Stepwise redesign of an antibody Fv against a DUF4286 family protein

Target, a DUF4286 family protein from Fastidiosibacteraceae (possibly one domain of it): MILYQVNLEVDKGIAERYLTWLNHHKDEMLKFKGFIDANIYLDQQQTKQDQLTLSVIYQIISMDELNEYFRIHAKAMQEEGIARFGGRFHASRRILRPYNDEKAPPSPD

Starting Fv: VH: EVQLLESGGGLVQPGGSLRLSCAASGFTDDDNVMGWVRQAPGKGLEWVSSILKDGSNTYYADSVKGRFTISRDNSKNTLYLQMNSLRAEDTAVYYCAKGDYGDYALYLQYWGQGTLVTVSS VL: DIQMTQSPSSLSASVGDRVTITCRASQYILSRLNWYQQKPGKAPKLLIYSADTLASGVPSRFSGSGSGTDFTLTISSLQPEDFATYYCQQQLPMKYTFGQGTKVEIK

A model of the two together, with the target as the first chain:
């Protein structure tokens, strides 16, 4: 199982419109093969005055399905966001796997 | 109720210009898409152009890019299509259409009755 | 641009028949596929949006299915008022490409 994390910085002037769109966009993403779940998280520690900071975390069966998404579909999905909102948002991405698949959990602090 | 009323159609020579208008009324939602769809006599529907509410994002069919300009005036609730360098193949009924911007889907729920544009010598 | 191909171009059917119309996209469009009905001399009317969702006021004899590239409109029991031309339409990315239409005629 893989987590695909999309980190977003969105101009506050469009934040309501962007979140309305994003809520449906994440549900459409679940129609891709191997996409199991999608959730939106607002950054609890908002440090930027002009921007809303948030993440979408997708749960995906494996890297094979995520790589198929990147090869076939990702360009079209990213182009839709750019066409709709232009330069009023920024995205960065992480791909995460469970820690317990390879190592013992970190020592408690 | 939602109403769309097109105007500005008529007869024009090839190479000429024409400006279509679409007066919209009867809706309160802030987030919408509007556009133009045309239908040549005896032919199917052809999407022409779309514009988002704030006017910042416009889209055109390849057949009209560089010749047609879509715009809107939200203070008048009016959609425009400026058509330049008109050709015989632009002859059609031009429909104004509006999407009811719900959860995410962009579809054309509301349609005007159309205005005829004839491009002929 | 994405090409939308409808099949058949026309069909003849009797009242009470089940009618099936197909639409194929040249590229993957998820469920961003809408269906419209148009009667002669009238503006189009939305029937189905997002591939399978009935528009408000549309009779339940209409249904849609499919995703990706292959989509179907079904009329379960054809009524006299259903004689019209049917169009599929896609909107990815923010473009509204129509199919060429399917004319449904009475037998």
């Amino acid at each position: 199982m893989i987590l695909y994390q999309v980190n977003l910085e969105v101009d506050k002037g469009i934040a309501e419109r962007y979140l309305t769109w994003l809520n449906h966009h994440k549900d459409e993403m679940l129609k891709f093969k191997g996409f199991i779940d999608a959730n939106i998280y607002l950054d609890q520690q908002q440090t930027k005055q002009d921007q809303l900071t948030l993440s979408v975390i997708y749960q995906i069966i494996s890297m094979d399905e995520l790589n198929e998404y990147f090869r076939i579909h990702a360009k079209a999905m990213q182009e839709e966001g750019i066409a709709r909102f232009g330069g009023r948002f920024h995205a960065s991405r992480r791909i995460l796997r469970p820690y317990n698949d390879e190592k013992a959990p970190p020592s408690p602090d | 109720e939602v109403q769309l009323l097109e105007s500005g159609g008529g007869l024009v020579q090839p190479g000429g210009s024409l400006r279509l208008s679409c007066a919209a009324s009867g809706f309160t939602d802030d987030d919408n898409v509007m556009g133009w769809v045309r239908q040549a006599p005896g032919k199917g529907l052809e999407w022409v152009s779309s514009i988002l509410k704030d006017g910042s994002n416009t889209y055109y069919a390849d057949s009209v890019k560089g010749r047609f300009t879509i715009s809107r005036d939200n203070s008048k609730n009016t959609l425009y299509l400026q058509m330049n360098s008109l050709r015989a193949e632009d002859t059609a009924v031009y429909y104004c259409a509006k999407g009811d911007y719900g959860d995410y889907a962009l579809y054309l729920q509301y349609w005007g009755q159309g205005t005829l544009v004839t491009v002929s010598s | 641009d994405i090409q939308m191909t409808q099949s058949p171009s026309s069909l003849s059917a009797s009242v009470g028949d089940r009618v099936t119309i197909t639409c194929r996209a040249s590229q993957y469009i998820l469920s961003r596929l809408n269906w419209y009905q148009q009667k002669p001399g009238k503006a189009p009317k939305l029937l189905i949006y997002s591939a399978d969702t009935l528009a408000s006021g549309v009779p339940s004899r209409f249904s849609g299915s499919g995703s990706g590239t292959d989509f179907t409109l079904t009329i379960s029991s054809l009524q006299p008022e259903d004689f019209a031309t049917y169009y599929c339409q896609q909107q990815l990315p923010m473009k509204y490409t129509f199919g060429q239409g399917t004319k449904v005629e009475i037998k």

The site is mostly helical, comprising R17, W21, H24, H25, E28 and K31 in one stretch and I72, H73, A76, M77, E79, E80, I82, A83 and R84 in another. Loops contribute F32, G86, G87 and R88. Binder residues carry H: or L: for the heavy or light chain, target residues have no prefix, and numbering is sequential along each chain.

Every structure and outcome here comes from a prediction, with nothing measured at the bench. Each step alters the incumbent, the leading design at that point, and is judged against it. The first incumbent is the starting Fv, which cannot be placed reliably on the target.

Step 1. H:Y101V + L:R32S is inferior by the score. The replacements remove an aromatic ring from CDR-H3 and a positive charge from CDR-L1. Neither design docks convincingly, so contacts cannot explain the difference, and the starting Fv stays.

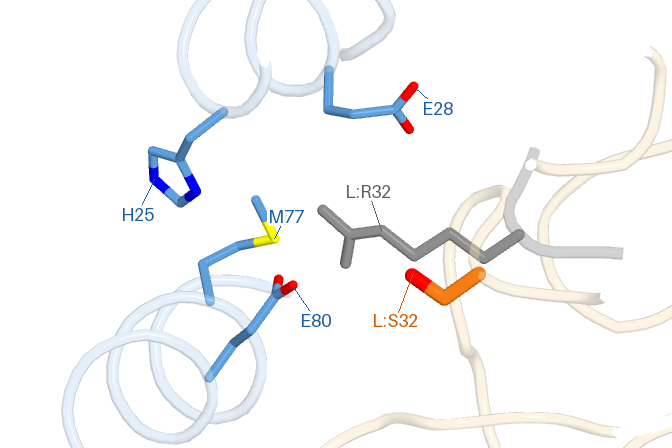
L:R32S near target H25, E28, M77 and E80, with the old side chain gray, the new one orange and target residues blue. Throughout, dashed lines are the polar contacts of just the one model drawn; the text counts only contacts that most of the models share.

Step 2. With H:S56R + H:Y101F + H:D103E + L:L92Y, the modelled interface improves, and a defined pose appears. In CDR-L3, L:Y92 hydrogen-bonds to H73 and lies against A76. In CDR-H3, H:F101 rests on R84, while H:E103 touches and hydrogen-bonds to H24. H:R56 in CDR-H2 finds no lasting partner. Engaging both stretches of the site may settle the pose, though no single replacement can be credited. All four carry forward.

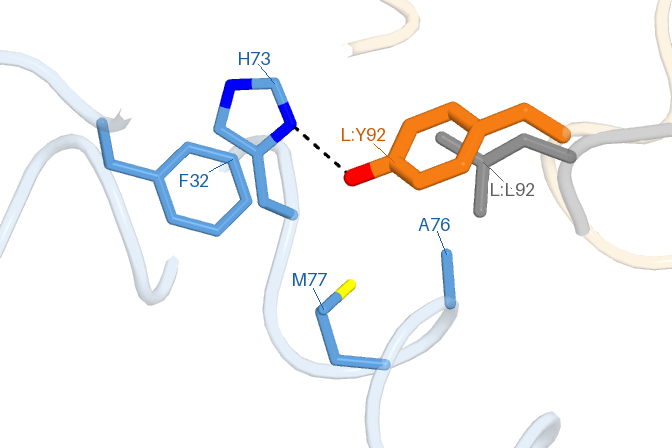
L:L92Y with target F32, H73, A76 and M77, the old binder laid onto the new pose.

Step 3. L:Q27I + L:L30Y + L:S31H + L:R32K is predicted to destabilize the complex severely, and is discarded. In the incumbent's CDR-L1, L:Q27 is free of the target and L:S31 grazes K31, but L:L30 sits against F32 and M77 and L:R32 forms salt bridges with E28 and E80. The variant has no dependable placement. Lysine keeps the charge yet lacks arginine's broad guanidinium group, which may be needed to span both carboxylates.

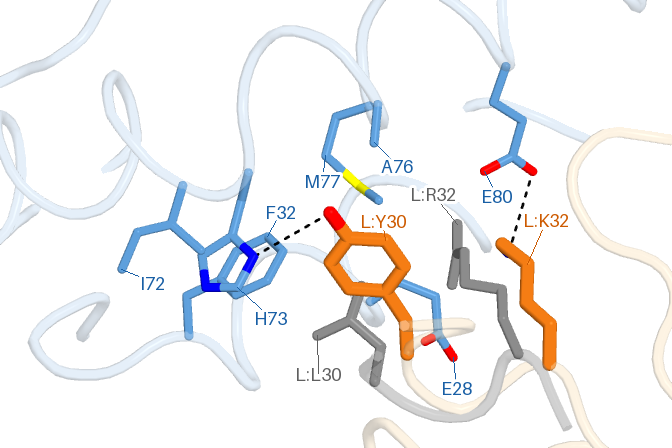
L:L30Y and L:R32K with target E28, F32, M77, E80 and nearby residues.

Step 4. Computed binding goes down sharply with H:Y104H + L:R32H + L:Y92M, leaving the incumbent in place. H:Y104 had rested against H24 and E28 from CDR-H3, and the pose is now uncertain. Histidine is short and mostly neutral, a poor substitute in the L:R32 salt bridges, while methionine lacks the hydroxyl L:Y92 offers H73. Either could contribute.

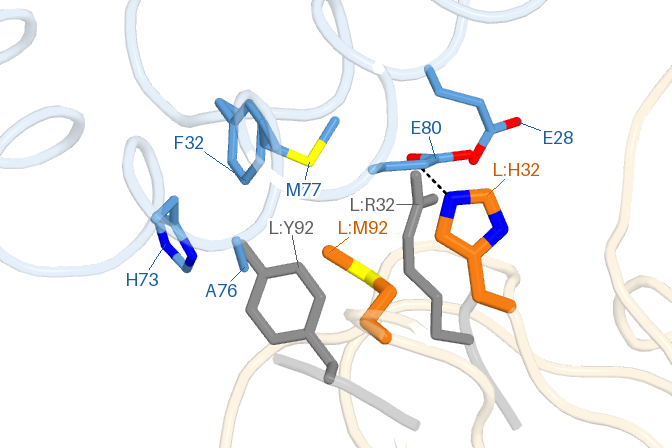
L:Y92M and L:R32H with target E28, H73, A76, M77 and E80.

Step 5. H:L52I + H:Y104T is predicted to be advantageous and becomes the incumbent. Both positions actually lose contact: H:I52 in CDR-H2 only brushes A83, where leucine sat firmly, and H:T104 gives up the tyrosine's contacts with H24 and E28. Elsewhere, H:N57 gains A83 and L:M94 gains E80. Shedding a bulky ring may let the Fv seat differently, although the two replacements are not separated.

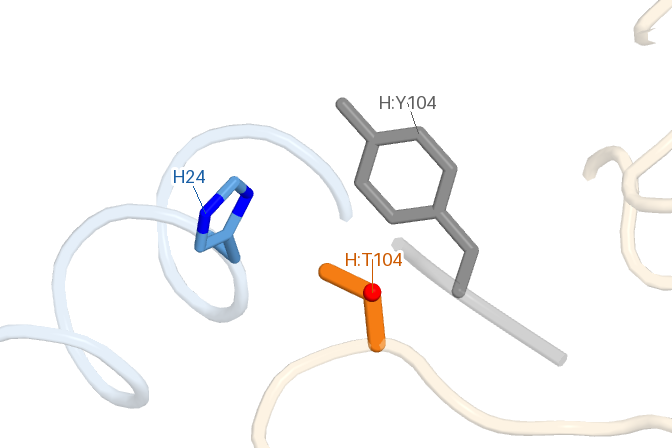
H:Y104T beside target H24, the old binder laid onto the new pose.

Step 6. Under H:F101V + H:E103Y + L:L30W + L:Y92W, the modelled interface deteriorates badly, and the set is dropped. Previously H:F101 covered A83 and R84, H:E103 met T20 and H24, L:L30 nestled among E28, K31, F32 and M77, and L:Y92 lay along H73, A76 and M77. No reliable pose survives. Two tryptophans may crowd the patch around M77, and valine offers R84 much less surface.

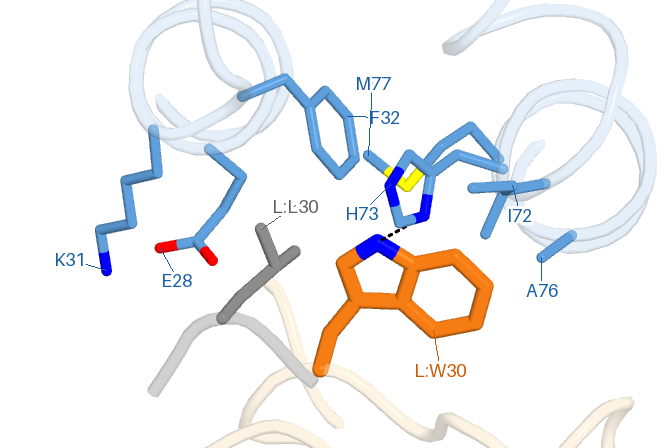
L:L30W with target E28, K31, F32, M77 and nearby residues.

Step 7. H:G102K + L:L30I + L:S31Y is predicted to be highly damaging and is not kept. The backbone of H:G102 had hydrogen-bonded to R84, and the Fv now loses its defined position. Lysine plausibly brings unwelcome bulk and positive charge next to that arginine. Isoleucine's altered branching beside F32, or a large ring near K31, could also contribute.

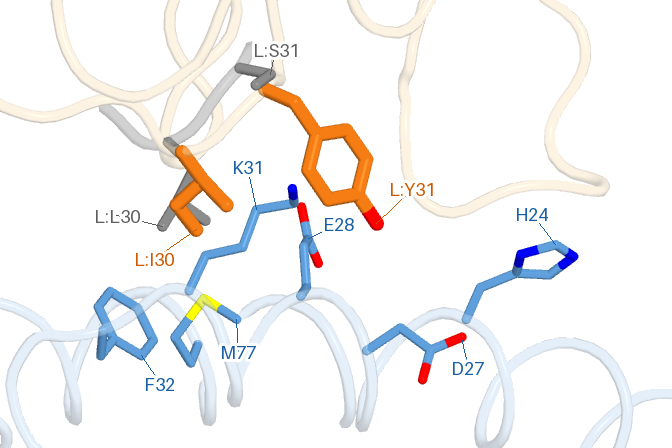
L:L30I and L:S31Y with target H24, D27, E28, K31, F32 and M77.

Step 8. With L:Y28S alone, computed binding goes down. This CDR-L1 tyrosine lay against F32 and H73 and hydrogen-bonded to the K31 backbone. Serine only skims H73, and L:M94 also loses E80. Serine is probably too short to hold this edge of the site, so the incumbent keeps tyrosine.

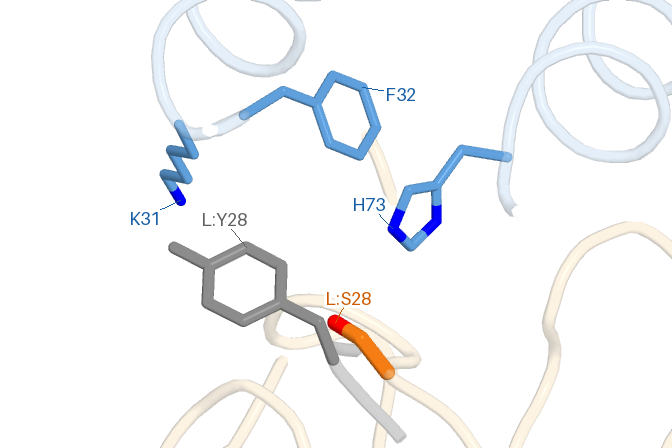
L:Y28S with target K31, F32 and H73.

Step 9. L:P93G is predicted to stabilize the complex substantially and is adopted. The CDR-L3 proline pressed against A76, whereas glycine only lightly meets A76, E79 and E80. Its neighbor L:M94 gains a backbone hydrogen bond to E79. Removing the ring likely gives the loop the room and flexibility to approach the helix. The gain comes despite losing the H:N57 contact with A83, the L:L30 contact with E28 and the L:Y28 hydrogen bond to K31.

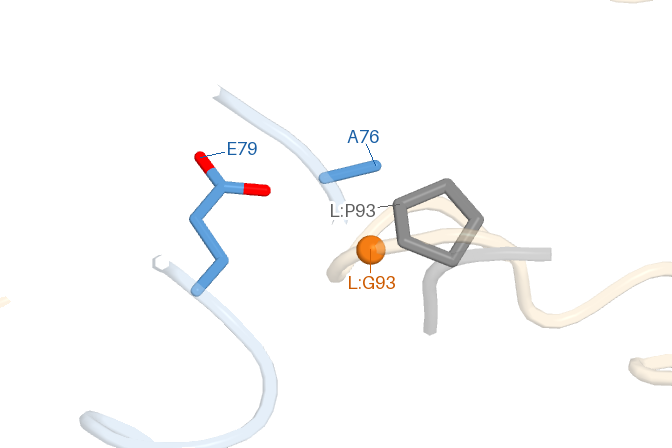
L:P93G with target A76 and E79.

Step 10. H:N57V + L:R32K + L:Y92H + L:G93R is far inferior by the score, and the incumbent stands. H:N57 in CDR-H2 had only a glancing contact with I82, but the other replacements disturb the salt bridges to E28 and E80, the tyrosine on H73 and the close approach to A76. Docking becomes unreliable. Arginine at L:93 may be too large even with acidic residues nearby.

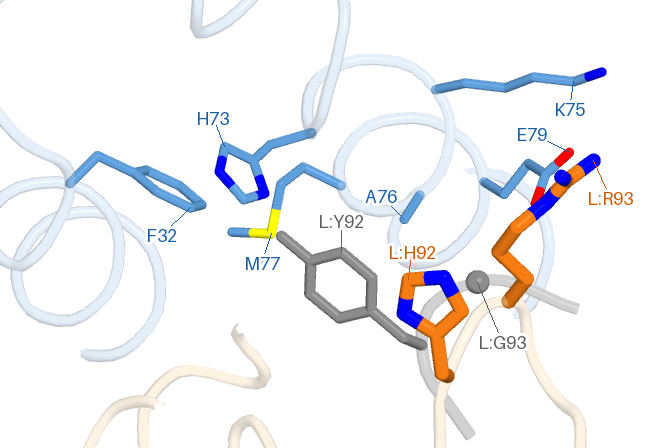
L:Y92H and L:G93R with target H73, K75, A76, M77 and E79.

Step 11. Computed binding goes down steeply for H:D31E + H:F101L + L:L30F + L:Y92R, which is set aside. H:D31 in CDR-H1 and H:F101 both touched R84, while L:L30 and L:Y92 shared M77. Both sides of the interface change at once, and without a credible pose the cause stays unresolved.

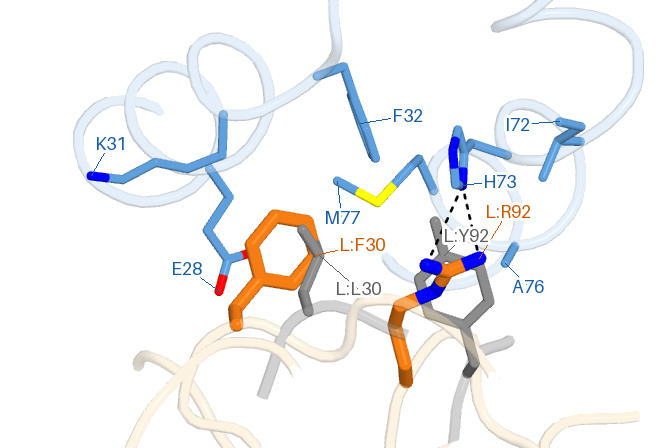
L:L30F and L:Y92R with target K31, F32, H73, A76 and M77.

Step 12. The modelled interface improves with H:Y107F + H:Q109A + L:D52S, and all three are retained. These positions, two in CDR-H3 and one in CDR-L2, make no persistent contact before or after. However, H:V33 now meets A83, and H:T104 gains packing and a backbone hydrogen bond with W21. The effect appears indirect, perhaps through the shape of CDR-H3.

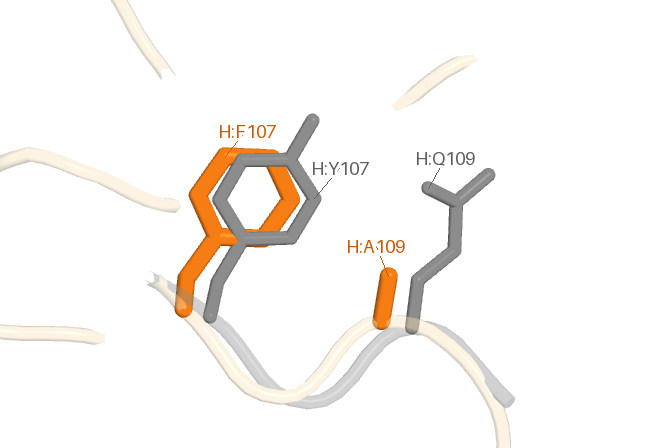
H:Y107F and H:Q109A, with no target residue close enough to draw.

Step 13. H:D31E + L:L30N is predicted to destabilize the complex greatly and is rejected. H:D31 has no stable partner in this incumbent, whereas H:E31 forms salt bridges with R17 and R88 and touches R84. L:N30 hydrogen-bonds to E28 but abandons the leucine's packing with K31, F32 and M77, and H:T104 loses H25. The new polar bonds seem not to repay the lost hydrophobic contact, though neither replacement is tested alone.

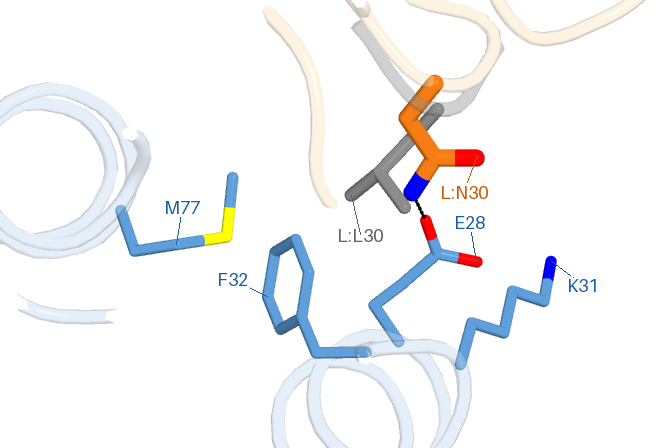
L:L30N with target E28, K31, F32 and M77.

Step 14. H:A105S is predicted to be tolerated, scoring about level with the incumbent, which stays. This CDR-H3 position trades a faint contact with E80 for one with R84. H:T104 loses its packing and hydrogen bond with W21 at no evident cost, suggesting that they are dispensable.

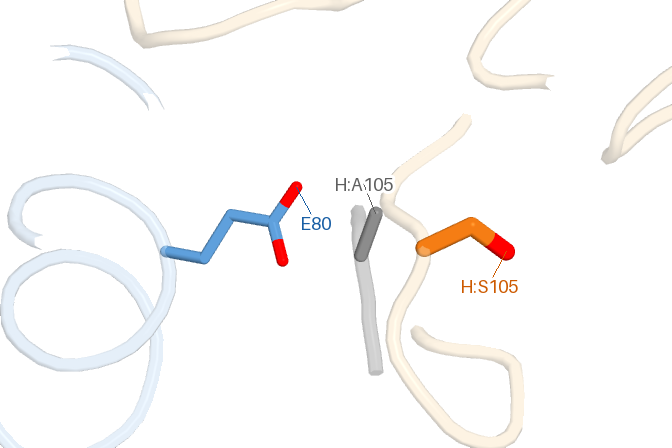
H:A105S beside target E80.

Step 15. For H:F101S + H:A105L + L:Y92F, the modelled interface deteriorates markedly, and nothing carries forward. The pose is no longer well defined. Serine cannot cover A83 and R84 as the ring did, leucine adds bulk near E80, and phenylalanine at L:92 keeps a ring but cannot hydrogen-bond to H73. Their shares of the loss are unknown.

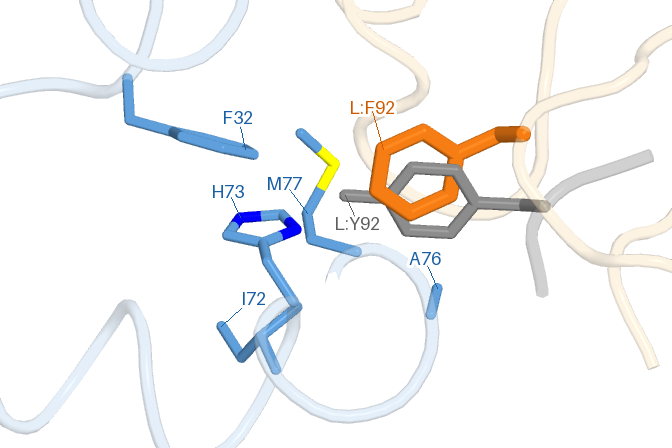
L:Y92F with target F32, I72, H73, A76 and M77.

Step 16. H:I52G + H:F101L + L:G93L is much inferior by the score and is not adopted. H:I52 had settled against I82 and A83, but glycine hardly reaches A83. H:L101 loses A83 and only grazes R84, while L:L93 presses on A76. H:E103 loses H24 and its backbone hydrogen bond to R84, and H:T104 loses its bond to W21. Thinner heavy-chain packing and a bulkier CDR-L3 may together unseat CDR-H3.

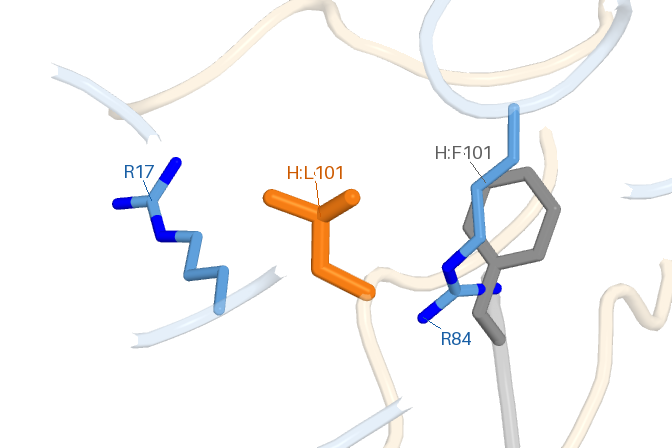
H:F101L with target R17 and R84, the old binder laid onto the new pose.

Step 17. L:G93Q is predicted to be very damaging, so glycine stays. Glutamine holds no lasting contact where glycine skimmed A76 and E79. L:L30 gains E28 and L:R32 gains M77, but H:E103 and H:T104 suffer the same losses as in step 16. With only one replacement involved, this suggests that a bulky side chain at L:93 shifts the Fv enough to loosen the other chain.

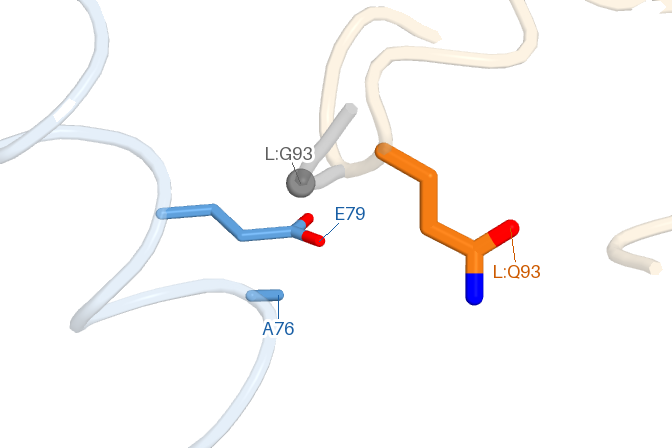
L:G93Q with target A76 and E79.

Step 18. With H:K53A + H:A105S + L:Y28N + L:Y96S, computed binding goes up, and the variant becomes the incumbent. H:53 in CDR-H2 and L:96 in CDR-L3 stay clear of the target, and H:S105, neutral alone, lightly touches E80. L:N28 loses F32 but keeps the H73 packing that serine could not, so a ring there seems optional. L:R32 adds packing with E28, while H:T104 loses W21 and H25. These contacts do not clearly explain the gain.

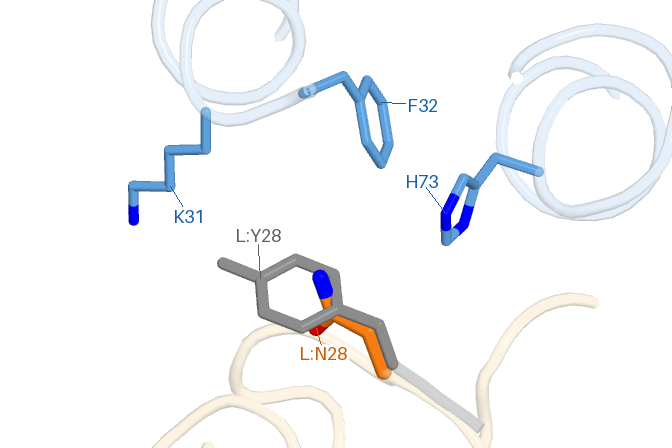
L:Y28N with target K31, F32 and H73.

The step 18 design is the best overall, far superior to the start by the score and with a confidently predicted interface: VH: EVQLLESGGGLVQPGGSLRLSCAASGFTDDDNVMGWVRQAPGKGLEWVSSIIADGRNTYYADSVKGRFTISRDNSKNTLYLQMNSLRAEDTAVYYCAKGDFGETSLFLAYWGQGTLVTVSS VL: DIQMTQSPSSLSASVGDRVTITCRASQNILSRLNWYQQKPGKAPKLLIYSASTLASGVPSRFSGSGSGTDFTLTISSLQPEDFATYYCQQQYGMKSTFGQGTKVEIK

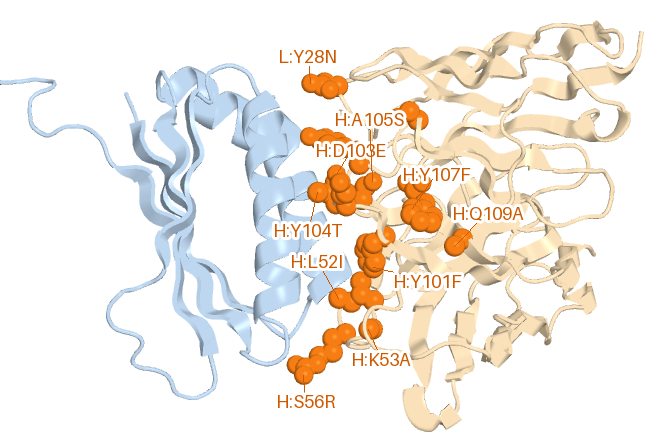
The whole final complex, with the target pale blue, the binder pale orange and side chains that differ from the start as orange spheres.

On the light chain, the predictions favor leucine at L:30 against F32 and M77, arginine at L:32 between E28 and E80, and tyrosine at L:92, bonding to H73 and covering A76 and M77. Every variant that departs from these fares worse, though always with other replacements present. The clearest evidence is for glycine at L:93, beside the L:M94 backbone hydrogen bond to E79. L:28 appears to need enough length to reach H73.

On the heavy chain, the predictions favor nonpolar cover for A83 from H:V33, H:I52 and H:F101, whose ring also lies against R84. The backbones of H:G102 and H:E103 hydrogen-bond to R84, while H:E103 and the compact H:T104 meet H24. At the rim, H:N57 touches I82, H:Y59 touches E79, and the acidic H:D31 pairs with R17 and R88 in the final model.

The predictions argue against bulk or proline at L:93, serine at L:28 and, less conclusively, smaller side chains at H:101 or trading the hydrophobic contact at L:30 for a polar bond. They favor preserving the fit of both chains over adding contacts.